# Fitting a minibinder to the Gnk2-homologous domain of At4g11521

The chemical problem at this site was to cover a β-sheet face and neighbouring loops rich in aromatic and aliphatic side chains, while finding partners for the charges and backbone polar groups among them. The target was the Gnk2-homologous domain of At4g11521, a putative cysteine-rich receptor-like protein kinase from Arabidopsis thaliana. Nothing was assayed: all structures and binding effects are model predictions.

Target sequence: QTCFNGYFKPNGTYDLNRRRILSSLASKVTAHNGFYSSTIGQNPNQMFIISMCIPGTKPERCSDCIKGSTDGLLRSCPNQTVGYVWPDCCMVRYSNISF

Starting 67-residue minibinder: MIEVIYGKYTDDDGEVYNREIITKPEKDGTLKVAIILQNKKELLVFVFIFDEETGELLRAHKYEEKN

Here is the predicted structure of the unmutated complex.
Amino acid sequence: QTCFNGYFKPNGTYDLNRRRILSSLASKVTAHNGFYSSTIGQNPNQMFIISMCIPGTKPERCSDCIKGSTDGLLRSCPNQTVGYVWPDCCMVRYSNISF
Amino acid sequence: MIEVIYGKYTDDDGEVYNREIITKPEKDGTLKVAIILQNKKELLVFVFIFDEETGELLRAHKYEEKN
Repeated sequence: QTCFNGYFKPNGTYDLNRRRILSSLASKVTAHNGFYSSTIGQNPNQMFIISMCIPGTKPERCSDCIKGSTDGLLRSCPNQTVGYVWPDCCMVRYSNISF
Repeated sequence: MIEVIYGKYTDDDGEVYNREIITKPEKDGTLKVAIILQNKKELLVFVFIFDEETGELLRAHKYEEKN
């Protein structure tokens, strides 16, 4: 996994937006056919999320992969505005910069 | 910016593939994501095209080739 770009205030608005979406991400991805993308919040606390599982991955494996990924990002990227991880069957990316 | 990520993928039957993920934002405001899975038996390519602003899936394609 990778963390970079700027820094946000722990427990600030960006961090709360990040934690909110990361906590529900596995269910959103599985509910949207294995792919989910969204914009959360308003400037200067706007965040972009993208997450998906490899097609053919069973929903339970997809969900477990994303939950593990979000937990890992919260540990490894405690205050960076961009974080991403690419395990074997899924990916999770949050960013303060759109694609 | 084109991003390319390499790795391995093991499917639910235990088959192991080399995995390549290519992410390409296009000038027309779409995001193209390609997932390439390959082993000695087959090549599988999935291409997803999303609206970059809304995140809506616009097109999906699957290509496969067996040895």

Every swap was in the binder, and each trial started from the best design so far, the incumbent.

## The binder's fourth strand and the target's tryptophan

Against the target, the F46L form was predicted to perform worse than the incumbent. On strand 4, binder F46 had rested against target P55, and the leucine version could not be placed reliably. Proline stacks well on aromatic rings, so losing that flat face probably mattered.

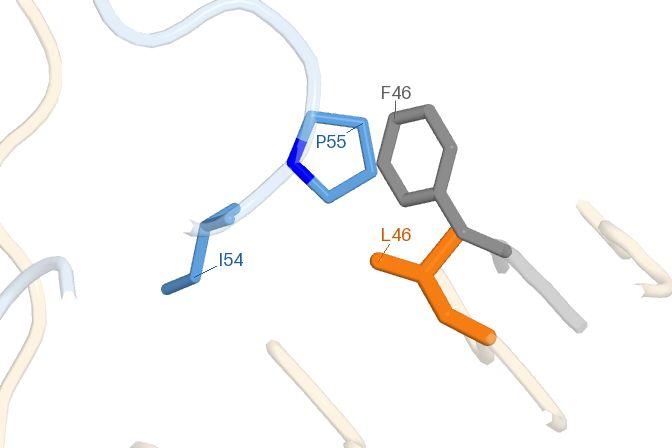
Binder F46L beside target I54 and P55, with the old side chain gray, the new one orange and target residues blue. The close-ups each come from a single predicted structure, whose polar contacts are dashed; the text follows the consensus of the predictions, so the two can differ.

For modelled binding, I5M+K8A+I21A was inconsequential. Binder positions 5 and 21 both stayed against target W86, the methionine also reached target Y84, and position 8 still only grazed target D88. Binder R19 added a hydrogen bond to the target's W86 backbone. Gains may have offset the smaller alanines, and the incumbent stayed.

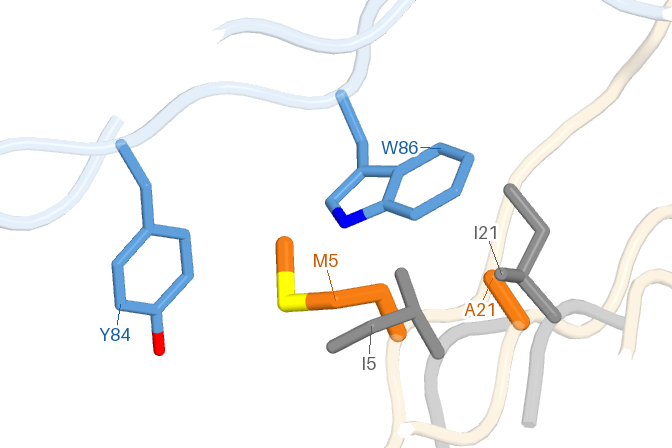
Binder I5M and I21A with target Y84 and W86.

Predicted binding after F50L was stronger, making this the incumbent. Leucine kept the strand 4 contact with target F35, and binder R19 gained a hydrogen bond to the target's W86 backbone. That bond had also appeared in the previous, neutral trial, so an easier fit for the smaller side chain seemed the likelier explanation.

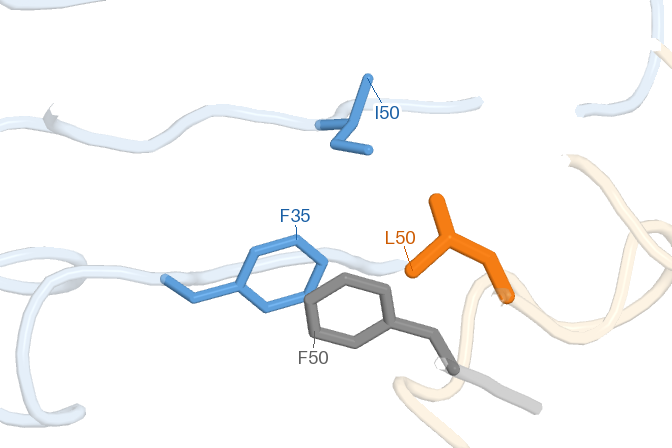
Binder F50L with target F35 and I50.

## The target's loops and the patch around F35

The computed binding call for E3G+Y9R+R19P was a large loss, with no dependable bound structure. Binder E3 had been peripheral, but binder Y9 had covered target I54 and C89 and hydrogen-bonded to target T57. Binder R19 had hydrogen-bonded to the target backbone from W86 to D88. Proline cannot donate such bonds, and both it and glycine tend to destabilize strands.

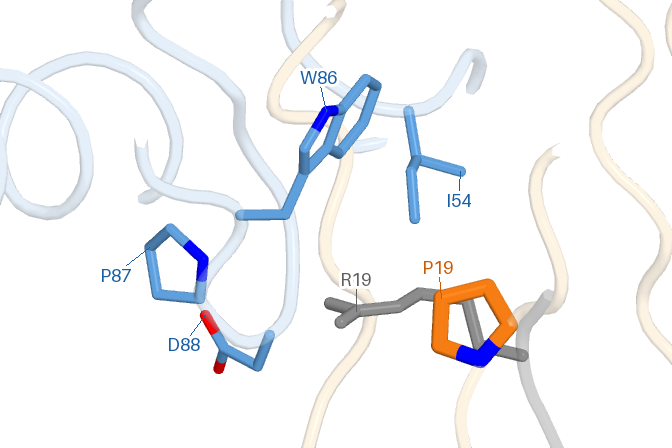
Binder R19P, overlaid, with target I54, W86, P87 and D88.

The I21A+L37A+L50F form was expected to bind worse than the incumbent, and its placement was uncertain. The alanines shortened binder side chains that had met target W86 and I54, while position 50 regained its bulk beside target F35. I21A had been tolerated in other company, whereas L50F undid a known predicted gain.

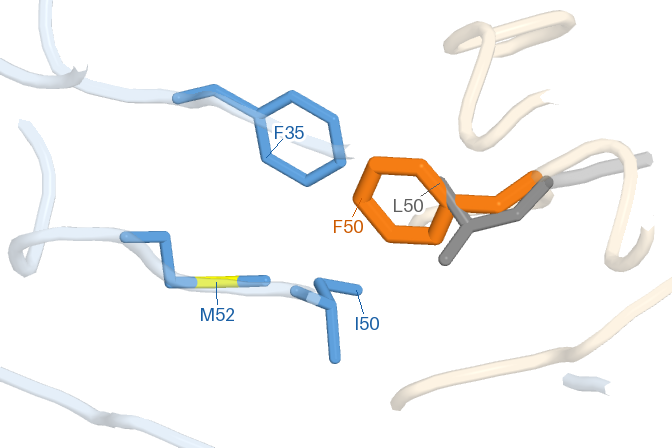
Binder L50F, overlaid, with target F35, I50 and M52.

In the model, L37Y+L50W was very harmful to binding and left no trustworthy complex. Large rings replaced the binder leucines facing target I54 and F35. Crowding was plausible, though neither swap was tried alone.

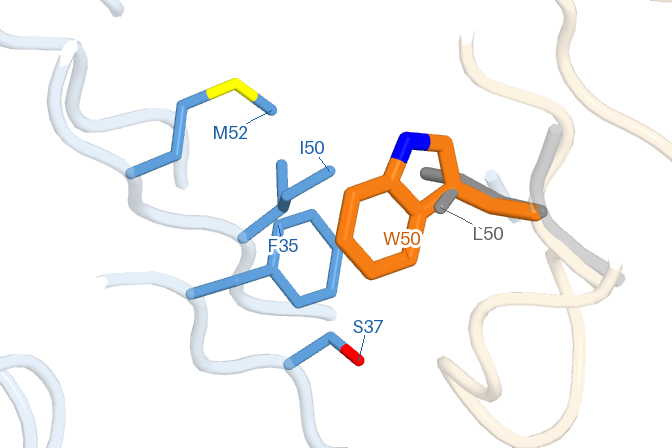
Binder L50W, overlaid, with target F35, S37, I50 and M52.

Binding after E3Q+L57P was predicted to be much weaker, again without a settled placement. Binder E3 had only brushed target Y84, whereas binder L57 had leaned on target F35 from strand 5. I suspected the proline, which lacks the backbone NH used in strand pairing.

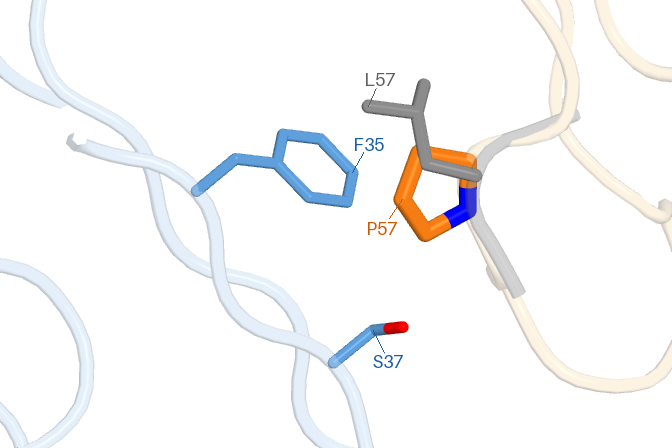
Binder L57P with target F35 and S37.

The predicted call for R19K+F46L was a loss, and the bound arrangement was unresolved. Lysine offers fewer hydrogen-bond donors than the binder arginine that had engaged the target's W86 to D88 backbone. However, F46L had already hurt alone opposite target P55, so the lysine could not be blamed.

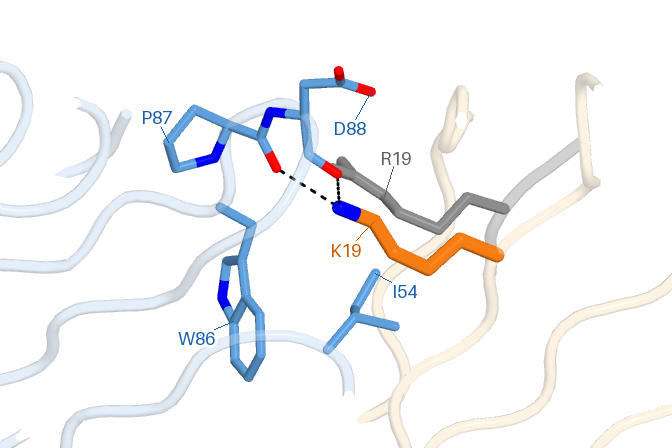
Binder R19K with target I54, W86, P87 and D88.

## The middle of the binder's sheet and the adjoining loop

The F46L+F48L+L50F form performed worse than the incumbent in the prediction. Binder L46 hardly reached target P55, while binder L48 kept that proline but lost target M52, and binder F50 still met target F35. Binder Y9 and T10 picked up target D88, but the Y9 hydrogen bond to target T57 and binder L37's contact with target I54 disappeared. Two of these swaps were already unfavorable alone, leaving F48L unjudged.

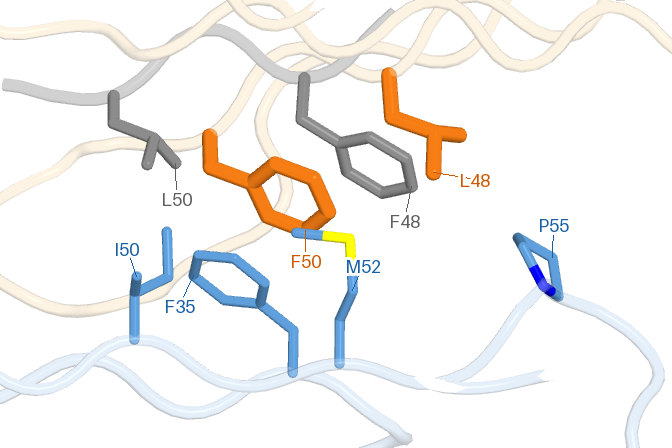
Binder F48L and L50F with target F35, I50, M52 and P55.

For computed binding, I35F+E52P+E56Y was harmful. On strand 3, binder F35 added target M52 to its contact with target I54. Binder P52 kept target F99 and gained backbone hydrogen bonds there and at target S98, while binder position 56 remained marginal to target S37. Binder R19 lost its bond to the target's W86 backbone, but these mostly richer contacts did not explain the decline.

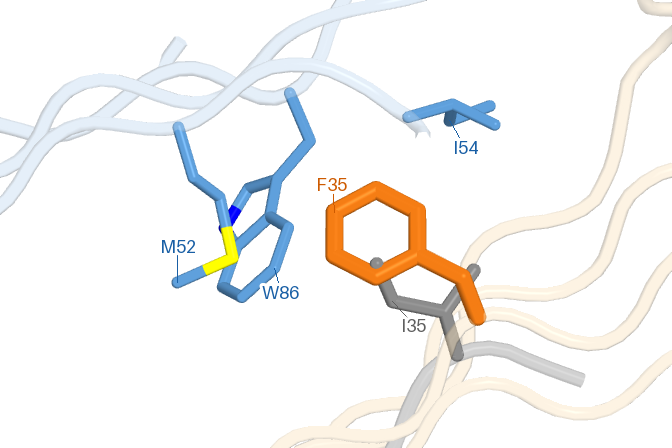
Binder I35F with target M52, I54 and W86.

Modelled binding after F48K+E52I was stronger, and both swaps were carried forward. Binder position 48 moved from target M52 and P55 to target F35, where lysine's long chain could lie against the ring. In the binder loop, I52 gave target F99 a greasier partner than glutamate. Binder I35 reached target P55, and binder T54 paired backbone to backbone with target T39. The credit could not be divided.

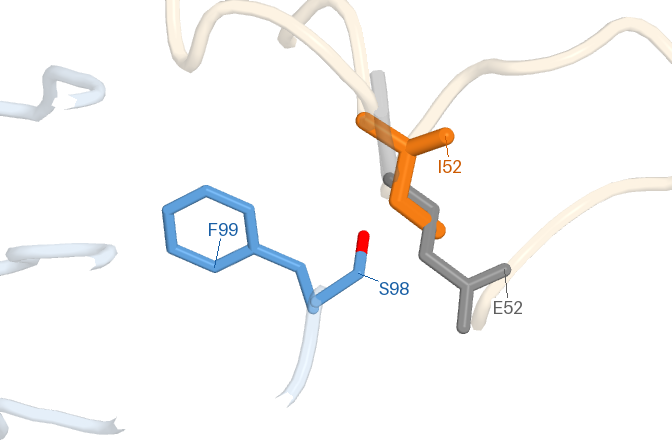
Binder E52I with target S98 and F99.

## The edge of the target's sheet

The binding call for I35V+G55Y was a large predicted loss. Binder I35 had touched target M52 and P55, and binder G55 had made a backbone hydrogen bond to target S37. The binder now sat differently, with neither position in lasting contact. A tyrosine may have blocked the close approach that glycine allowed.

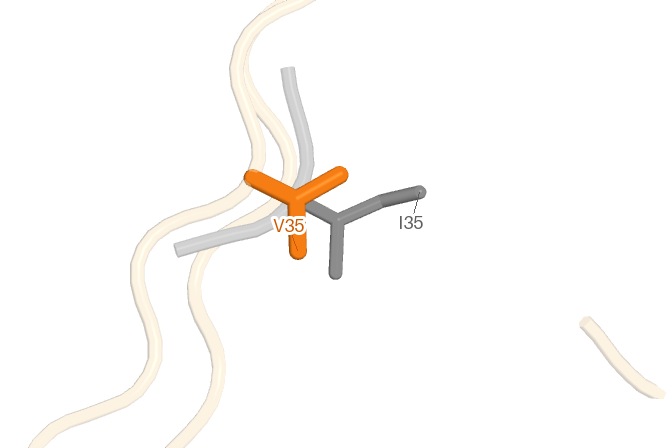
Binder I35V, with the two binders overlaid.

The E53K form was modelled on a par with the incumbent, which stayed. This binder loop position hydrogen-bonded to target T39 through its backbone before and after, which probably made the charge reversal tolerable. Binder L57 lost contact with target F35 at no evident cost.

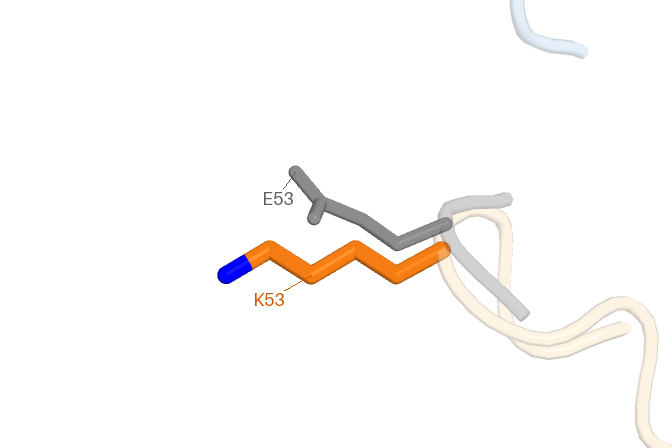
Binder E53K in close-up.

For predicted binding, D11E+F46Y+K48M was severely harmful. Binder position 11 still skimmed target R61 and binder Y46 kept target P55, but binder M48 left target F35 for that proline. Binder D12 gained a salt bridge with target K58, and binder I35 traded target M52 for I54. Binder T54 and G55 lost their backbone bonds to target T39 and S37, suggesting that the sheet edge had loosened.

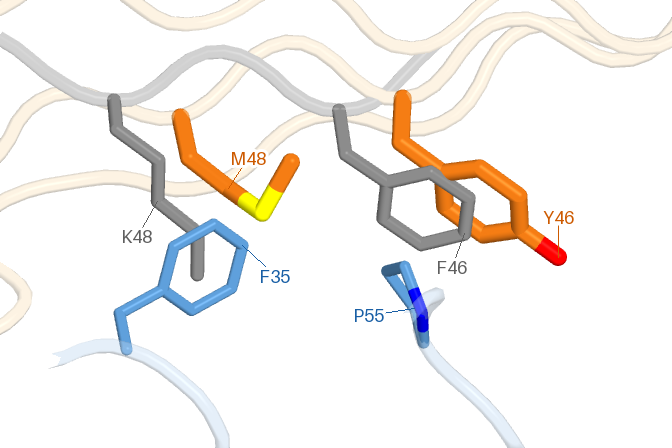
Binder K48M and F46Y with target F35 and P55.

Binding after T23S+L50V was computed to be stronger, giving a new incumbent. Binder position 23 had no persistent target contact in either form, and binder V50 still met target F35. Valine is compact and favors strands, which fitted the earlier trend at position 50, although an indirect effect of the serine remained possible.

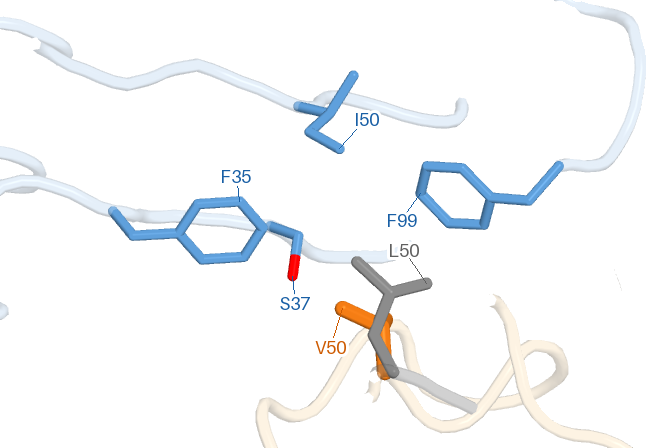
Binder L50V with target F35, S37, I50 and F99.

## The binder's first three strands

The modelled call for I5Y+Y6F+L31F was no change, so the incumbent stayed. The binder nevertheless sat differently: positions 5 and 31 left target W86 and F99, and position 6 went from grazing target W86 to lying against target F4 and I97. The tie therefore said little about these rings in the original arrangement.

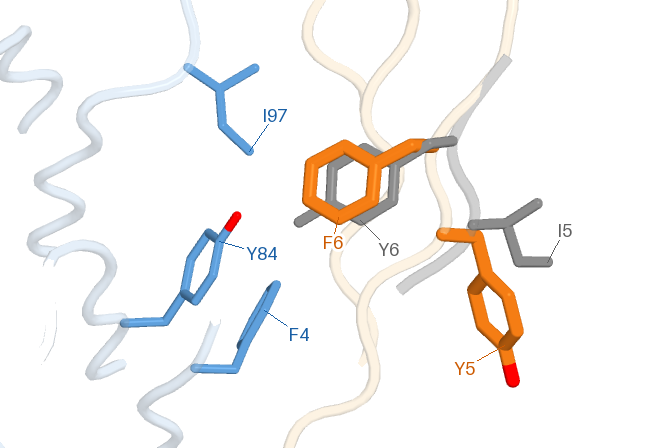
Binder Y6F and I5Y, with the two binders overlaid, and target F4, Y84 and I97.

The I5T+K48A form was predicted to perform far worse than the incumbent and could not be positioned with confidence. Binder I5 had covered target W86, and binder K48 target F35. Smaller replacements presumably offered both rings too little nonpolar surface.

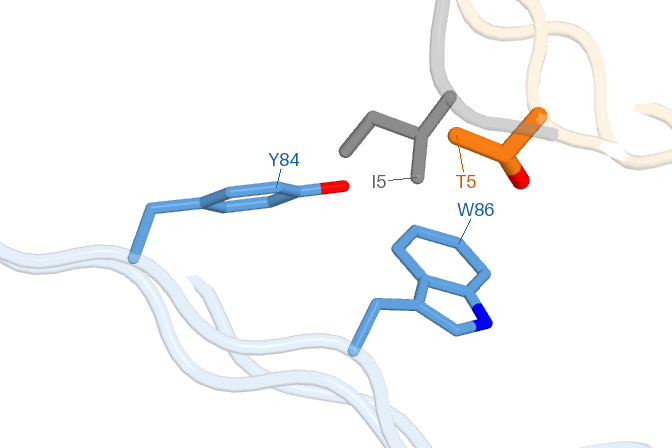
Binder I5T with target Y84 and W86.

For expected binding, R19K+P25D+Q38R was beneficial, and all three were kept. Binder K19 retained only the hydrogen bond to the target's D88 backbone, and binder position 38 stayed clear of the target. Binder D25 formed a salt bridge with target R93, where proline had merely skirted target F99. Binder E3 gained a hydrogen bond to target Y84, binder L31 moved from target F99 to F48, and binder E53 and T54 lost their bonds to target T39. The salt bridge was a plausible contributor, but was never isolated.

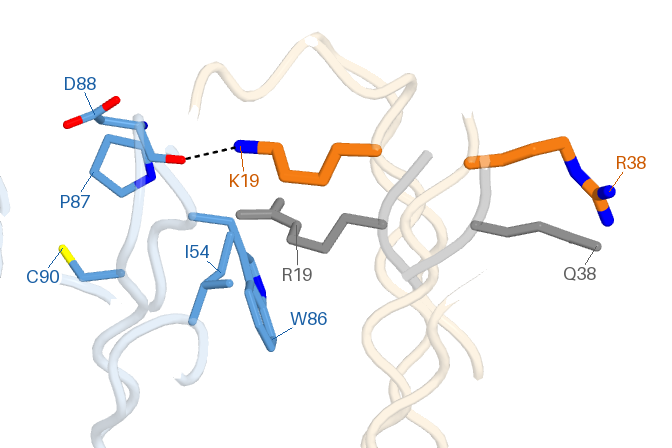
Binder R19K and Q38R with target I54, W86, P87, D88 and C90.

## What this target wants

That trial gave the best design overall, with a confidently modelled interface and far better predicted binding than the start. It carried R19K+T23S+P25D+Q38R+F48K+F50V+E52I.

Final sequence: MIEVIYGKYTDDDGEVYNKEIISKDEKDGTLKVAIILRNKKELLVFVKIVDIETGELLRAHKYEEKN

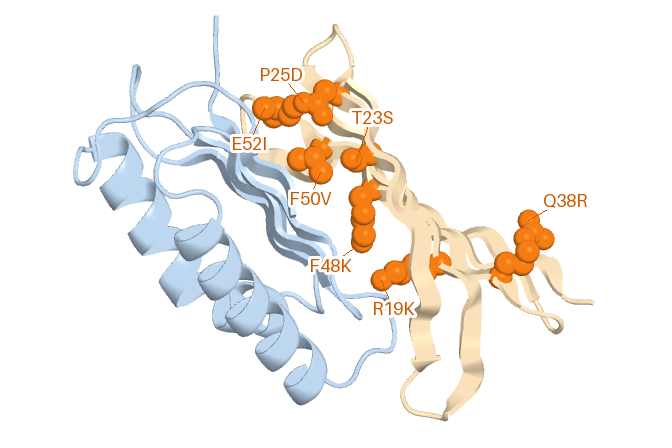
The final complex, with the target pale blue, the binder pale orange and side chains that differ from the start as orange spheres.

The predictions favored a broad, largely aliphatic binder face. Binder I5, I21 and V33 covered target W86, binder I35 and L37 met target I54, and binder L31, V50 and I52 gathered on target F48. Position 50 did best when compact, and the long chain of binder K48 lay across target F35 and M52. Useful rings appeared to be binder F46 on target P55 and binder Y9 by target I54, T57 and C89, with only F46 tested alone.

Around that face, the favored design paired binder D12 and D25 with target R61 and R93, and binder E3 with target Y84. A basic donor at binder position 19 reached the target's D88 backbone, and binder G55 offered its own backbone to target S37 and T39.

The predictions argued against leucine at binder position 46 and large rings at 50. With less certainty, since these swaps came in groups, they disfavored introducing prolines into strands, adding bulk at binder position 55, and shrinking binder positions 5 and 48 together.